# Side-chain swaps in a minibinder against a GNAT family acetyltransferase

The target, a GNAT family acetyltransferase from *Hasllibacter halocynthiae*: MRARIRPFRAADAWTCRRIMYDSIHVGAARHYDRAQRAAWIDSPQPPESWLDRLADHVTLLAEEVTAEADLPVAFGTMRRDGYLDLLFVRPEVIGRGVAGPLLDALEEGVADACPPRFHARASLMARPFLERRGWSVTAEAPQTRTGVTLPAFDMEWIVLGSEDAA

The starting minibinder: MERRLSPEDREILLEMLRAQLAKGGPGGDYLQNLIQLVRQGRDEDAEEVVREVVEDPKLEVAEPRERFREFMERVLAFLRKHMRENQ

In silico complex, binder last:
Amino acid sequence: MRARIRPFRAADAWTCRRIMYDSIHVGAARHYDRAQRAAWIDSPQPPESWLDRLADHVTLLAEEVTAEADLPVAFGTMRRDGYLDLLFVRPEVIGRGVAGPLLDALEEGVADACPPRFHARASLMARPFLERRGWSVTAEAPQTRTGVTLPAFDMEWIVLGSEDAA
Amino acid sequence: MERRLSPEDREILLEMLRAQLAKGGPGGDYLQNLIQLVRQGRDEDAEEVVREVVEDPKLEVAEPRERFREFMERVLAFLRKHMRENQ
Repeated sequence: MRARIRPFRAADAWTCRRIMYDSIHVGAARHYDRAQRAAWIDSPQPPESWLDRLADHVTLLAEEVTAEADLPVAFGTMRRDGYLDLLFVRPEVIGRGVAGPLLDALEEGVADACPPRFHARASLMARPFLERRGWSVTAEAPQTRTGVTLPAFDMEWIVLGSEDAA
Repeated sequence: MERRLSPEDREILLEMLRAQLAKGGPGGDYLQNLIQLVRQGRDEDAEEVVREVVEDPKLEVAEPRERFREFMERVLAFLRKHMRENQ
């Protein structure tokens, strides 16, 4: 499909939350049971800190372009230190080549900060995507929330020429 | 300088937004975003959200999109009229 990538706007905050909610509750159902998905995100309505989480870092949306509307289908957030905080794609467009270009744009968006590596705590869904893009697992990093454990992995991609900075 | 609504104007705006939300029409996510920001006293962020909505020619809102835009234009006018520095 054809997708356009654009910067986050404050008006997108709740749209991004709903993308995340649907991605987890529908898109992740093959990997996480209902209790795990609820522990990860319990409501399509964001907490009061949500706008700041997106606005304080590089946040981009991917939109499906149509004649009538531009339909947000994915978003991601990356901190200037190279931490990929969020990367979510609507269930309807999973596997249609949206996440790769979005991740590329996020990495470019923080390039002027010269992060020594990109890194994330990846879900079961995100791990194979990031591995195909050359990221490596550095540790298992299960997350416990409200007594429910979510499998996850610390992952990284070291930027060439940055090993001396670490 | 941060521009803010007076406590009285804040409650007037919250009542407007809640009444519109109670109708159950499209745009509920935008309205709830605004209600959250206004309750927090984040009035400049609320103004930015409203402006972004009003200015978007391809705003993805189900029917009736033009009535929702008209409501948001009224909200923007209210914010521009009533927000003051050092309130």

All structures and binding effects described here are computed, and would need experiments to confirm them.

## Asp29Ile, Gln36Met, Arg42Glu and Arg65Ala

Applied to the starting design, the first parent, these four swaps are predicted to disfavor binding. In the parent, binder Asp29 and Arg42 form salt bridges with target Arg18 and Asp52, Gln36 hydrogen-bonds to the backbone of target Pro46, and Arg65 grazes target Glu68. The mutant cannot be placed reliably. Losing both charge pairs is a plausible cause, although no swap is isolated.

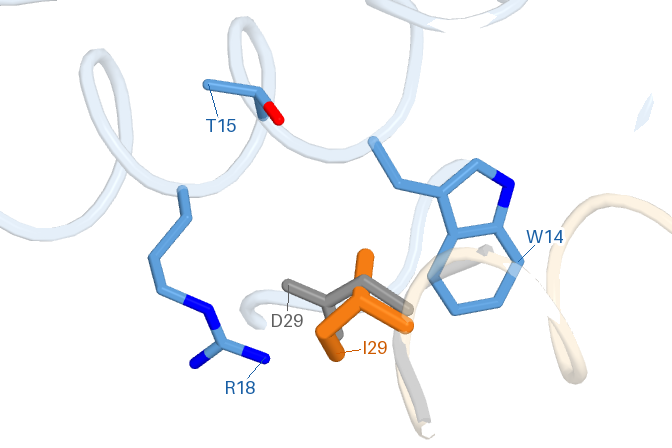
Asp29Ile, overlaid on the parent's pose near target Trp14, Thr15 and Arg18, with the old side chain gray, the new one orange and target residues blue. These views use one predicted model apiece and draw its polar contacts as dashes; the discussion ignores those that don't recur across predictions.

## Lys58Phe

As a result of Lys58Phe, predicted affinity is lost. The binder's loop lysine pairs with Asp70 on a target strand. Phenylalanine offers that carboxylate no countercharge, which may explain why the mutant has no dependable pose.

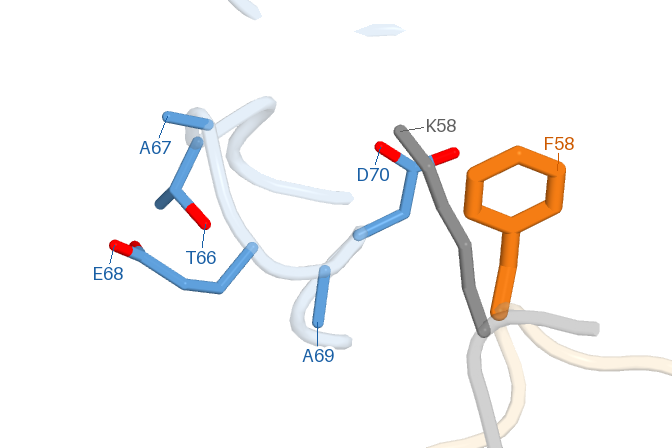
Lys58Phe beside target Glu68, Ala69 and Asp70.

## Tyr30Lys, Gln40Asn, Arg42Tyr and Asp56Gly

With these four swaps, computed affinity decreases. Binder Tyr30 and Gln40 originally rest against target Ala11 and Glu48, while Arg42 and Asp56 pair with target Asp52 and Arg9. Two salt bridges again become impossible and the binding mode is uncertain, but the blame cannot be apportioned.

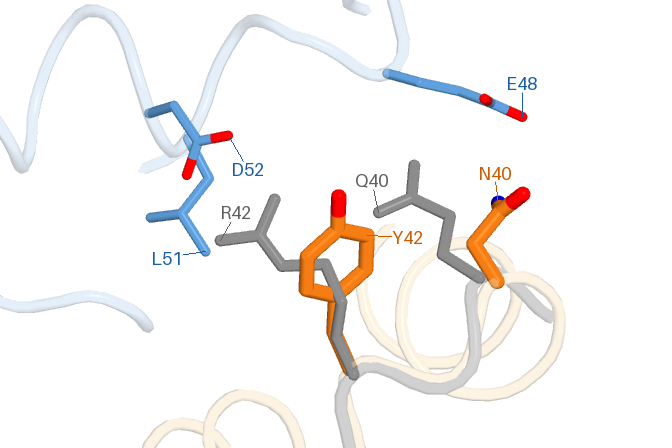
Arg42Tyr and Gln40Asn, overlaid on the parent's pose near target Glu48, Leu51 and Asp52.

## Gln36Trp

Against the parent, the Gln36Trp mutant wins on predicted affinity by a wide margin. Tryptophan, in the binder's second helix, keeps the glutamine's hydrogen bond to the backbone of target Pro46 and adds packing against target Trp14, Pro46, Trp50 and Leu51. The indole appears well suited to this site, covering a nonpolar patch while still donating a hydrogen bond.

Nearby, binder Gln32 gains a hydrogen bond to target Trp14, Asn33 gains one to the backbone of target Ala11, and Arg42 settles against target Leu51. This mutant becomes the parent.

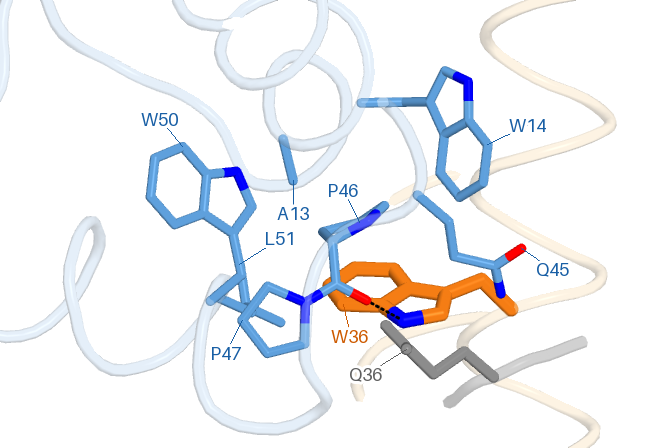
Gln36Trp among target Trp14, Pro46, Trp50 and Leu51.

## Gln32Trp, Trp36Tyr, Asp56Trp and Glu60Thr

Built from the new parent, this mutant is predicted to be much the weaker binder. It replaces the indole at position 36 along with the side chains by which binder Gln32 hydrogen-bonds to target Trp14, Asp56 pairs with target Arg9, and Glu60 touches target Leu71. No credible pose emerges to separate their effects.

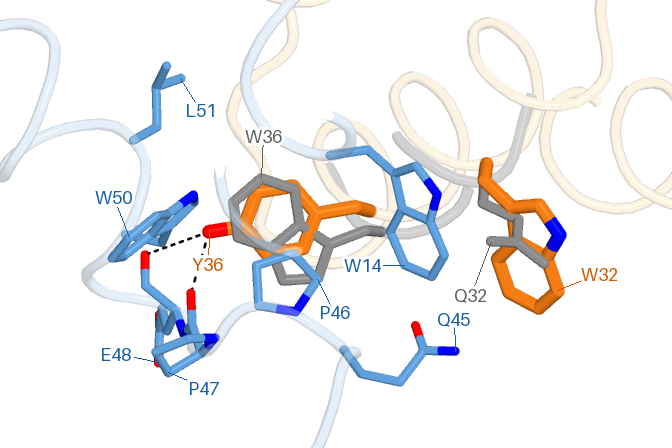
Trp36Tyr and Gln32Trp near target Trp14, Pro46, Trp50 and Leu51.

## Gln40Ile

In a word, the prediction for Gln40Ile is worse. Both side chains lie against target Glu48 from the second helix, but a branched hydrocarbon is probably a poorer neighbor for a carboxylate than an amide is. Elsewhere, binder Asp29 loses contact with target Trp14, Tyr30 with target Ala11, and Glu48 with target Ala10.

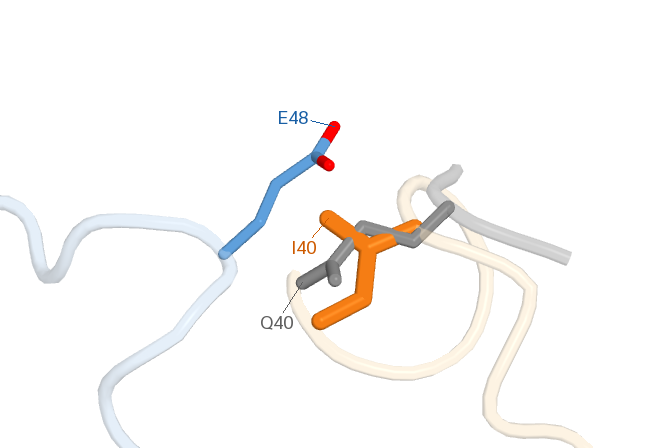
Gln40Ile beside target Glu48.

## Gln32Ile, Trp36Asn, Leu37Met and Glu52Gln

Applied to the parent, these swaps strongly disfavor binding in the model, leaving the pose unresolved. Binder Gln32 loses the amide that bonds to target Trp14, and asparagine is too small to cover the patch under Trp36. Binder Leu37 only brushes target Leu51, whereas Glu52 hydrogen-bonds to the backbone of target Ala10 and Ala11. Several of these changes could contribute.

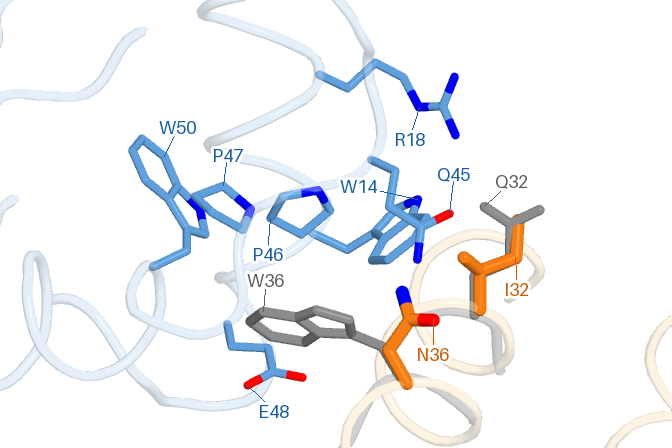
Trp36Asn and Gln32Ile, overlaid on the parent's pose near target Trp14, Arg18, Pro46 and Trp50.

## Val53Phe

As a result of Val53Phe, much predicted affinity is lost. The valine, in the binder's third helix, just reaches target Ala11, while phenylalanine makes no lasting target contact. Binder Asp29, Tyr30 and Glu48 also lose their packing against target Trp14, Ala11 and Ala10, respectively. The larger ring may disturb how the binder's helices fit together.

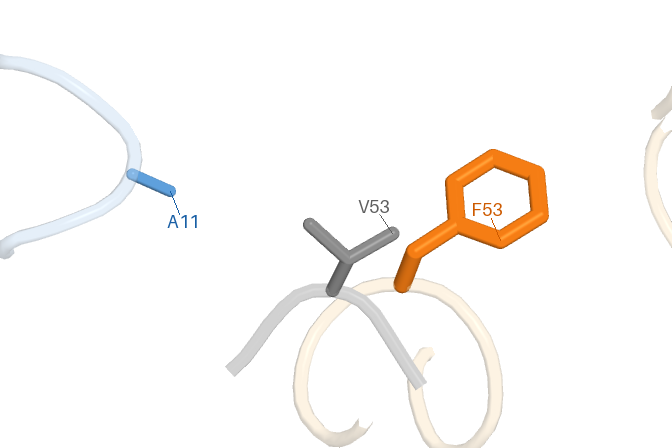
Val53Phe near target Ala11.

## Val54Ile

With Val54Ile, computed affinity increases. Neither side chain at this third-helix position has a persistent target contact, and the only addition is packing between binder Lys58 and target Asp70. The contacts explain little here, so the benefit may be indirect. The swap is carried forward into the parent.

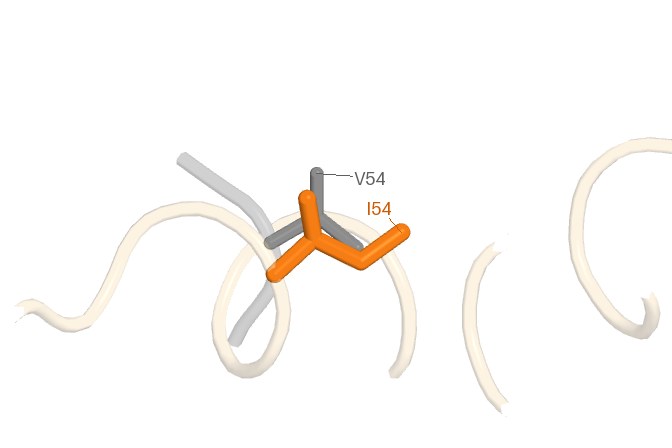
Val54Ile, with no target residue close enough to be drawn.

## Asn33Tyr

Against the parent, the Asn33Tyr mutant loses heavily on predicted affinity. From the second helix, the asparagine hydrogen-bonds to the backbone of target Ala10 and Ala11 while lying against target Trp14. A bulky phenol probably cannot reproduce this close polar fit, and the mutant has no well-defined pose.

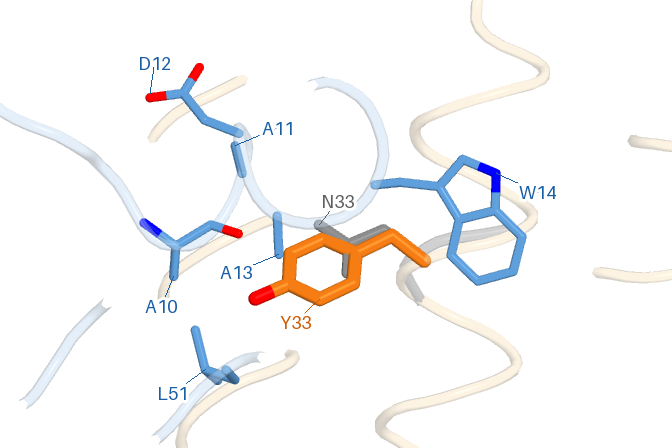
Asn33Tyr, overlaid on the parent's pose near target Ala10, Ala11, Trp14 and Leu51.

## Asp45Ala, Glu48Ile, Leu59Pro and Lys81Arg

This fourfold mutant is predicted to be a stronger binder than its parent. In the third helix, Ala45 touches target Leu51 more lightly than the aspartate does, and position 48 stays in marginal contact with target Ala10. Positions 59, in a loop, and 81, in the fourth helix, make no steady target contact before or after.

The binder gives up the hydrogen bond from Gln32 to target Trp14, the packing of Arg42 against target Leu51, and the salt bridge from Asp56 to target Arg9, so the contacts do not account for the gain. Removing two carboxylates beside nonpolar target residues might help, but no single swap can be credited. All four pass into the parent.

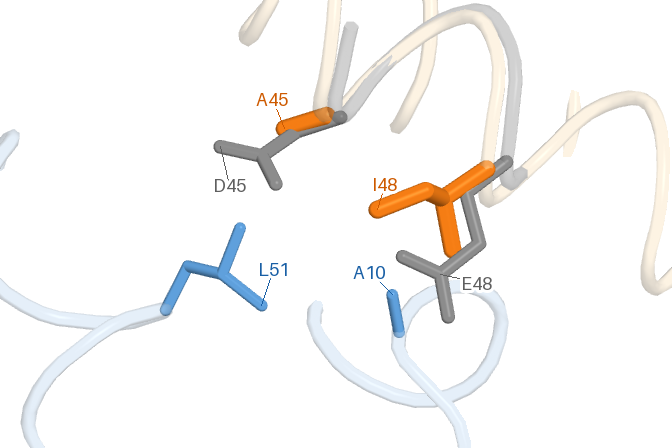
Asp45Ala and Glu48Ile near target Ala10 and Leu51.

## Arg42Leu

The predicted verdict on Arg42Leu is far worse. The binder's loop arginine forms a salt bridge with target Asp52, which the shorter, uncharged leucine cannot do, and no reliable pose is found. The earlier mutants with glutamate or tyrosine here are also consistent with a need for positive charge.

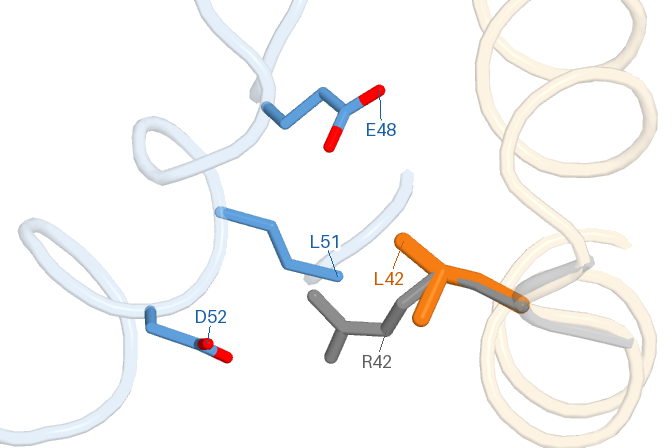
Arg42Leu, overlaid on the parent's pose near target Glu48, Leu51 and Asp52.

## Trp36Tyr

Applied alone to the parent, Trp36Tyr is predicted to disfavor binding sharply. The tryptophan contacts target Ala13, Trp14, Pro46, Trp50 and Leu51. Tyrosine retains packing only with Pro46, and hydrogen-bonds to the backbone of target Pro47 and Leu51 instead of Pro46.

The binder shifts. Its Arg42 and Ala45 gain contacts with target Leu51 and Ala10, and its Glu52 pairs with target Arg9, but its Asp29 leaves target Trp14 and Thr15, and its Tyr30 leaves target Ala11. An aromatic ring alone thus seems insufficient, and the indole's size and shape probably matter.

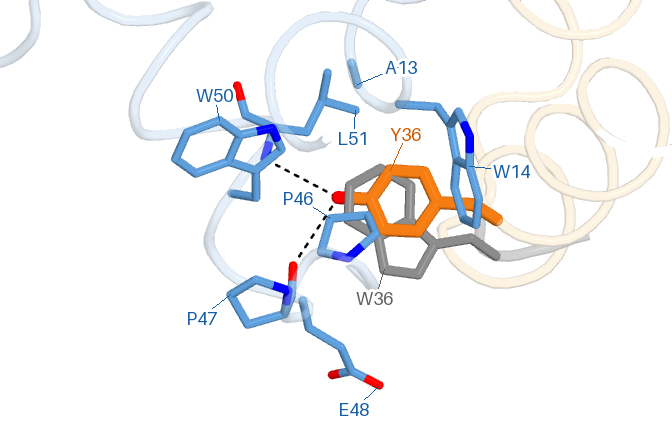
Trp36Tyr among target Trp14, Pro46, Pro47, Trp50 and Leu51.

## Glu52Gly

As a result of Glu52Gly, a large amount of modelled affinity is lost, and the pose becomes uncertain. This third-helix glutamate lies along target Arg9 and Ala10 and hydrogen-bonds to the backbone of target Ala10 and Ala11. Its carboxylate probably caps exposed amides at the start of that target helix, a role glycine cannot fill.

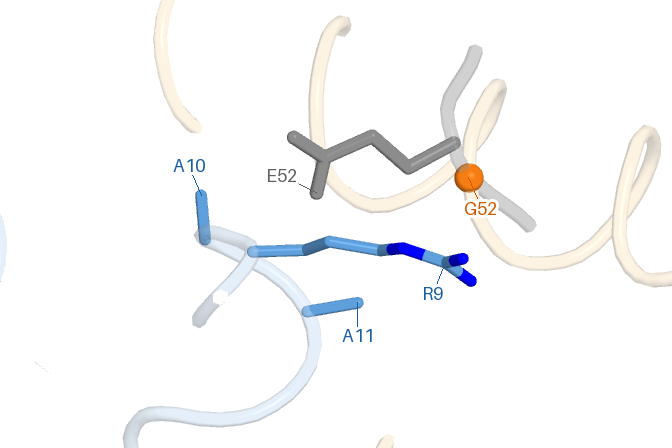
Glu52Gly beside target Arg9, Ala10 and Ala11.

## Glu52Ser

With Glu52Ser, predicted affinity decreases steeply, again without a trustworthy pose. Serine can hydrogen-bond, but it is uncharged and probably too short to reach the backbone of target Ala10 and Ala11. Polarity alone does not appear to replace the glutamate.

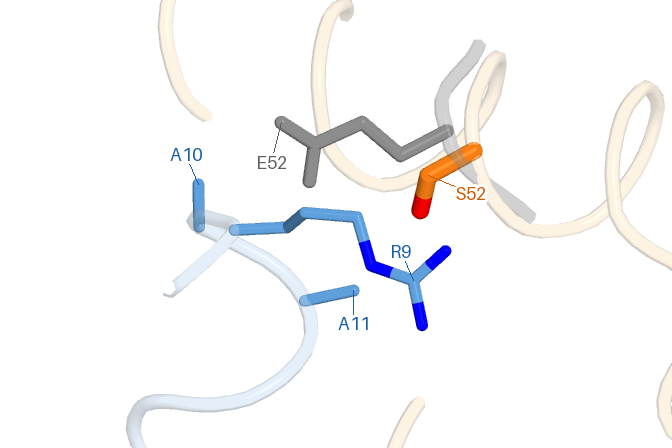
Glu52Ser beside target Arg9, Ala10 and Ala11.

## Gln32Arg, Asn33Asp, Glu52Tyr and Lys58Thr

Against the parent, this mutant loses on computed affinity by a large margin and cannot be positioned with confidence. Binder Gln32 normally rests on target Trp14, and Lys58 by now only skims target Ala69 and Asp70. The likelier culprits are the swaps at Asn33 and Glu52, which both bond to the backbone of target Ala10 and Ala11, though the combination cannot establish this.

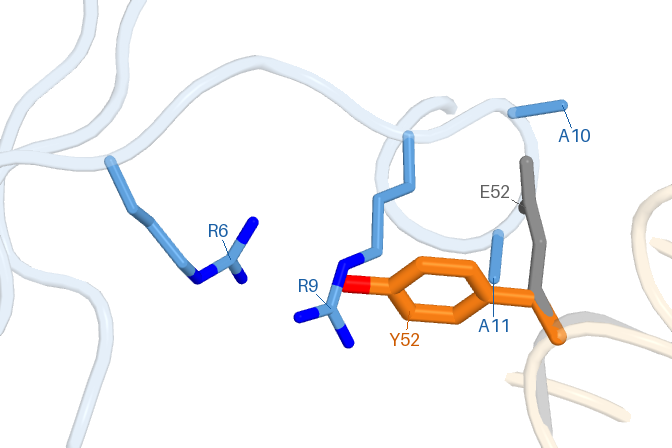
Glu52Tyr, overlaid on the parent's pose near target Arg6, Arg9, Ala10 and Ala11.

## Asn33Gln, Leu37Ile, Val49Lys and Glu52Val

Built from the same parent, this mutant is expected to be by far the weaker binder, and its placement is unresolved. Position 37 has only slight contact with target Leu51, but the other three converge on target Ala10 and Ala11. Glutamine lengthens the amide's reach, lysine puts a charge where valine packs, and valine at position 52 offers no hydrogen-bonding side chain. Any of these could disrupt the fit.

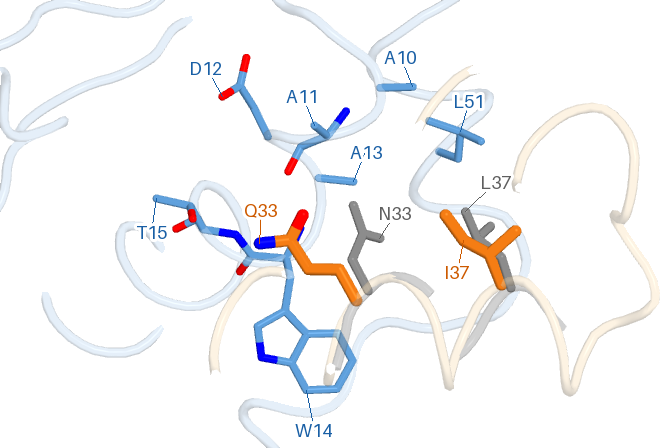
Asn33Gln and Leu37Ile, overlaid on the parent's pose near target Ala10, Ala11, Trp14 and Leu51.

## What the target wants from a binder

The best design carries Gln36Trp, Asp45Ala, Glu48Ile, Val54Ile, Leu59Pro and Lys81Arg. It is predicted to bind far better than the starting design, with a confidently modelled interface.

Its sequence: MERRLSPEDREILLEMLRAQLAKGGPGGDYLQNLIWLVRQGRDEAAEIVVREVIEDPKPEVAEPRERFREFMERVLAFLRRHMRENQ

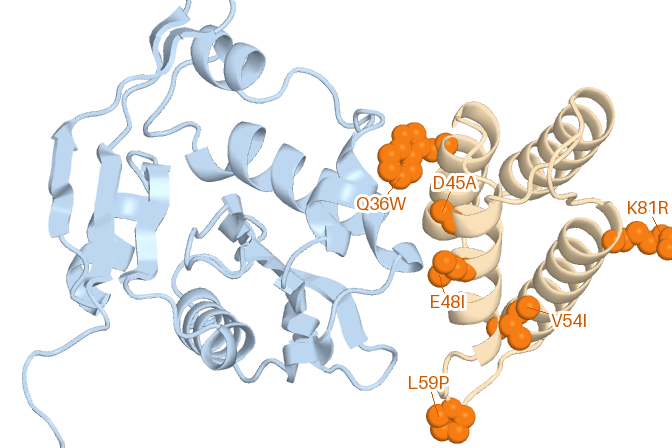
The final complex, with the target pale blue, the binder pale orange and side chains that differ from the start as orange spheres.

The predictions favor tryptophan at binder position 36, spanning target Ala13, Trp14, Pro46, Trp50 and Leu51 while bonding to the Pro46 backbone. They also favor the compact amide of Asn33 and the long carboxylate of Glu52 against the backbone of target Ala10 and Ala11, and the positive charge of Arg42 opposite target Asp52.

Around this core, binder Gln40 suits target Glu48 better than isoleucine does. Binder Asp29 engages target Trp14, Thr15 and Arg18, Gln32 lies against target Trp14, and Tyr30 and Val49 cover target Ala11, although none of these four is tested alone.

The predictions argue against tyrosine at binder positions 33 and 36, short neutral side chains at 52, phenylalanine at 53 or 58, and loss of the charge at 42. Added nonpolar bulk pays clearly at position 36, where the target offers a matching surface, but not at the polar sites around it.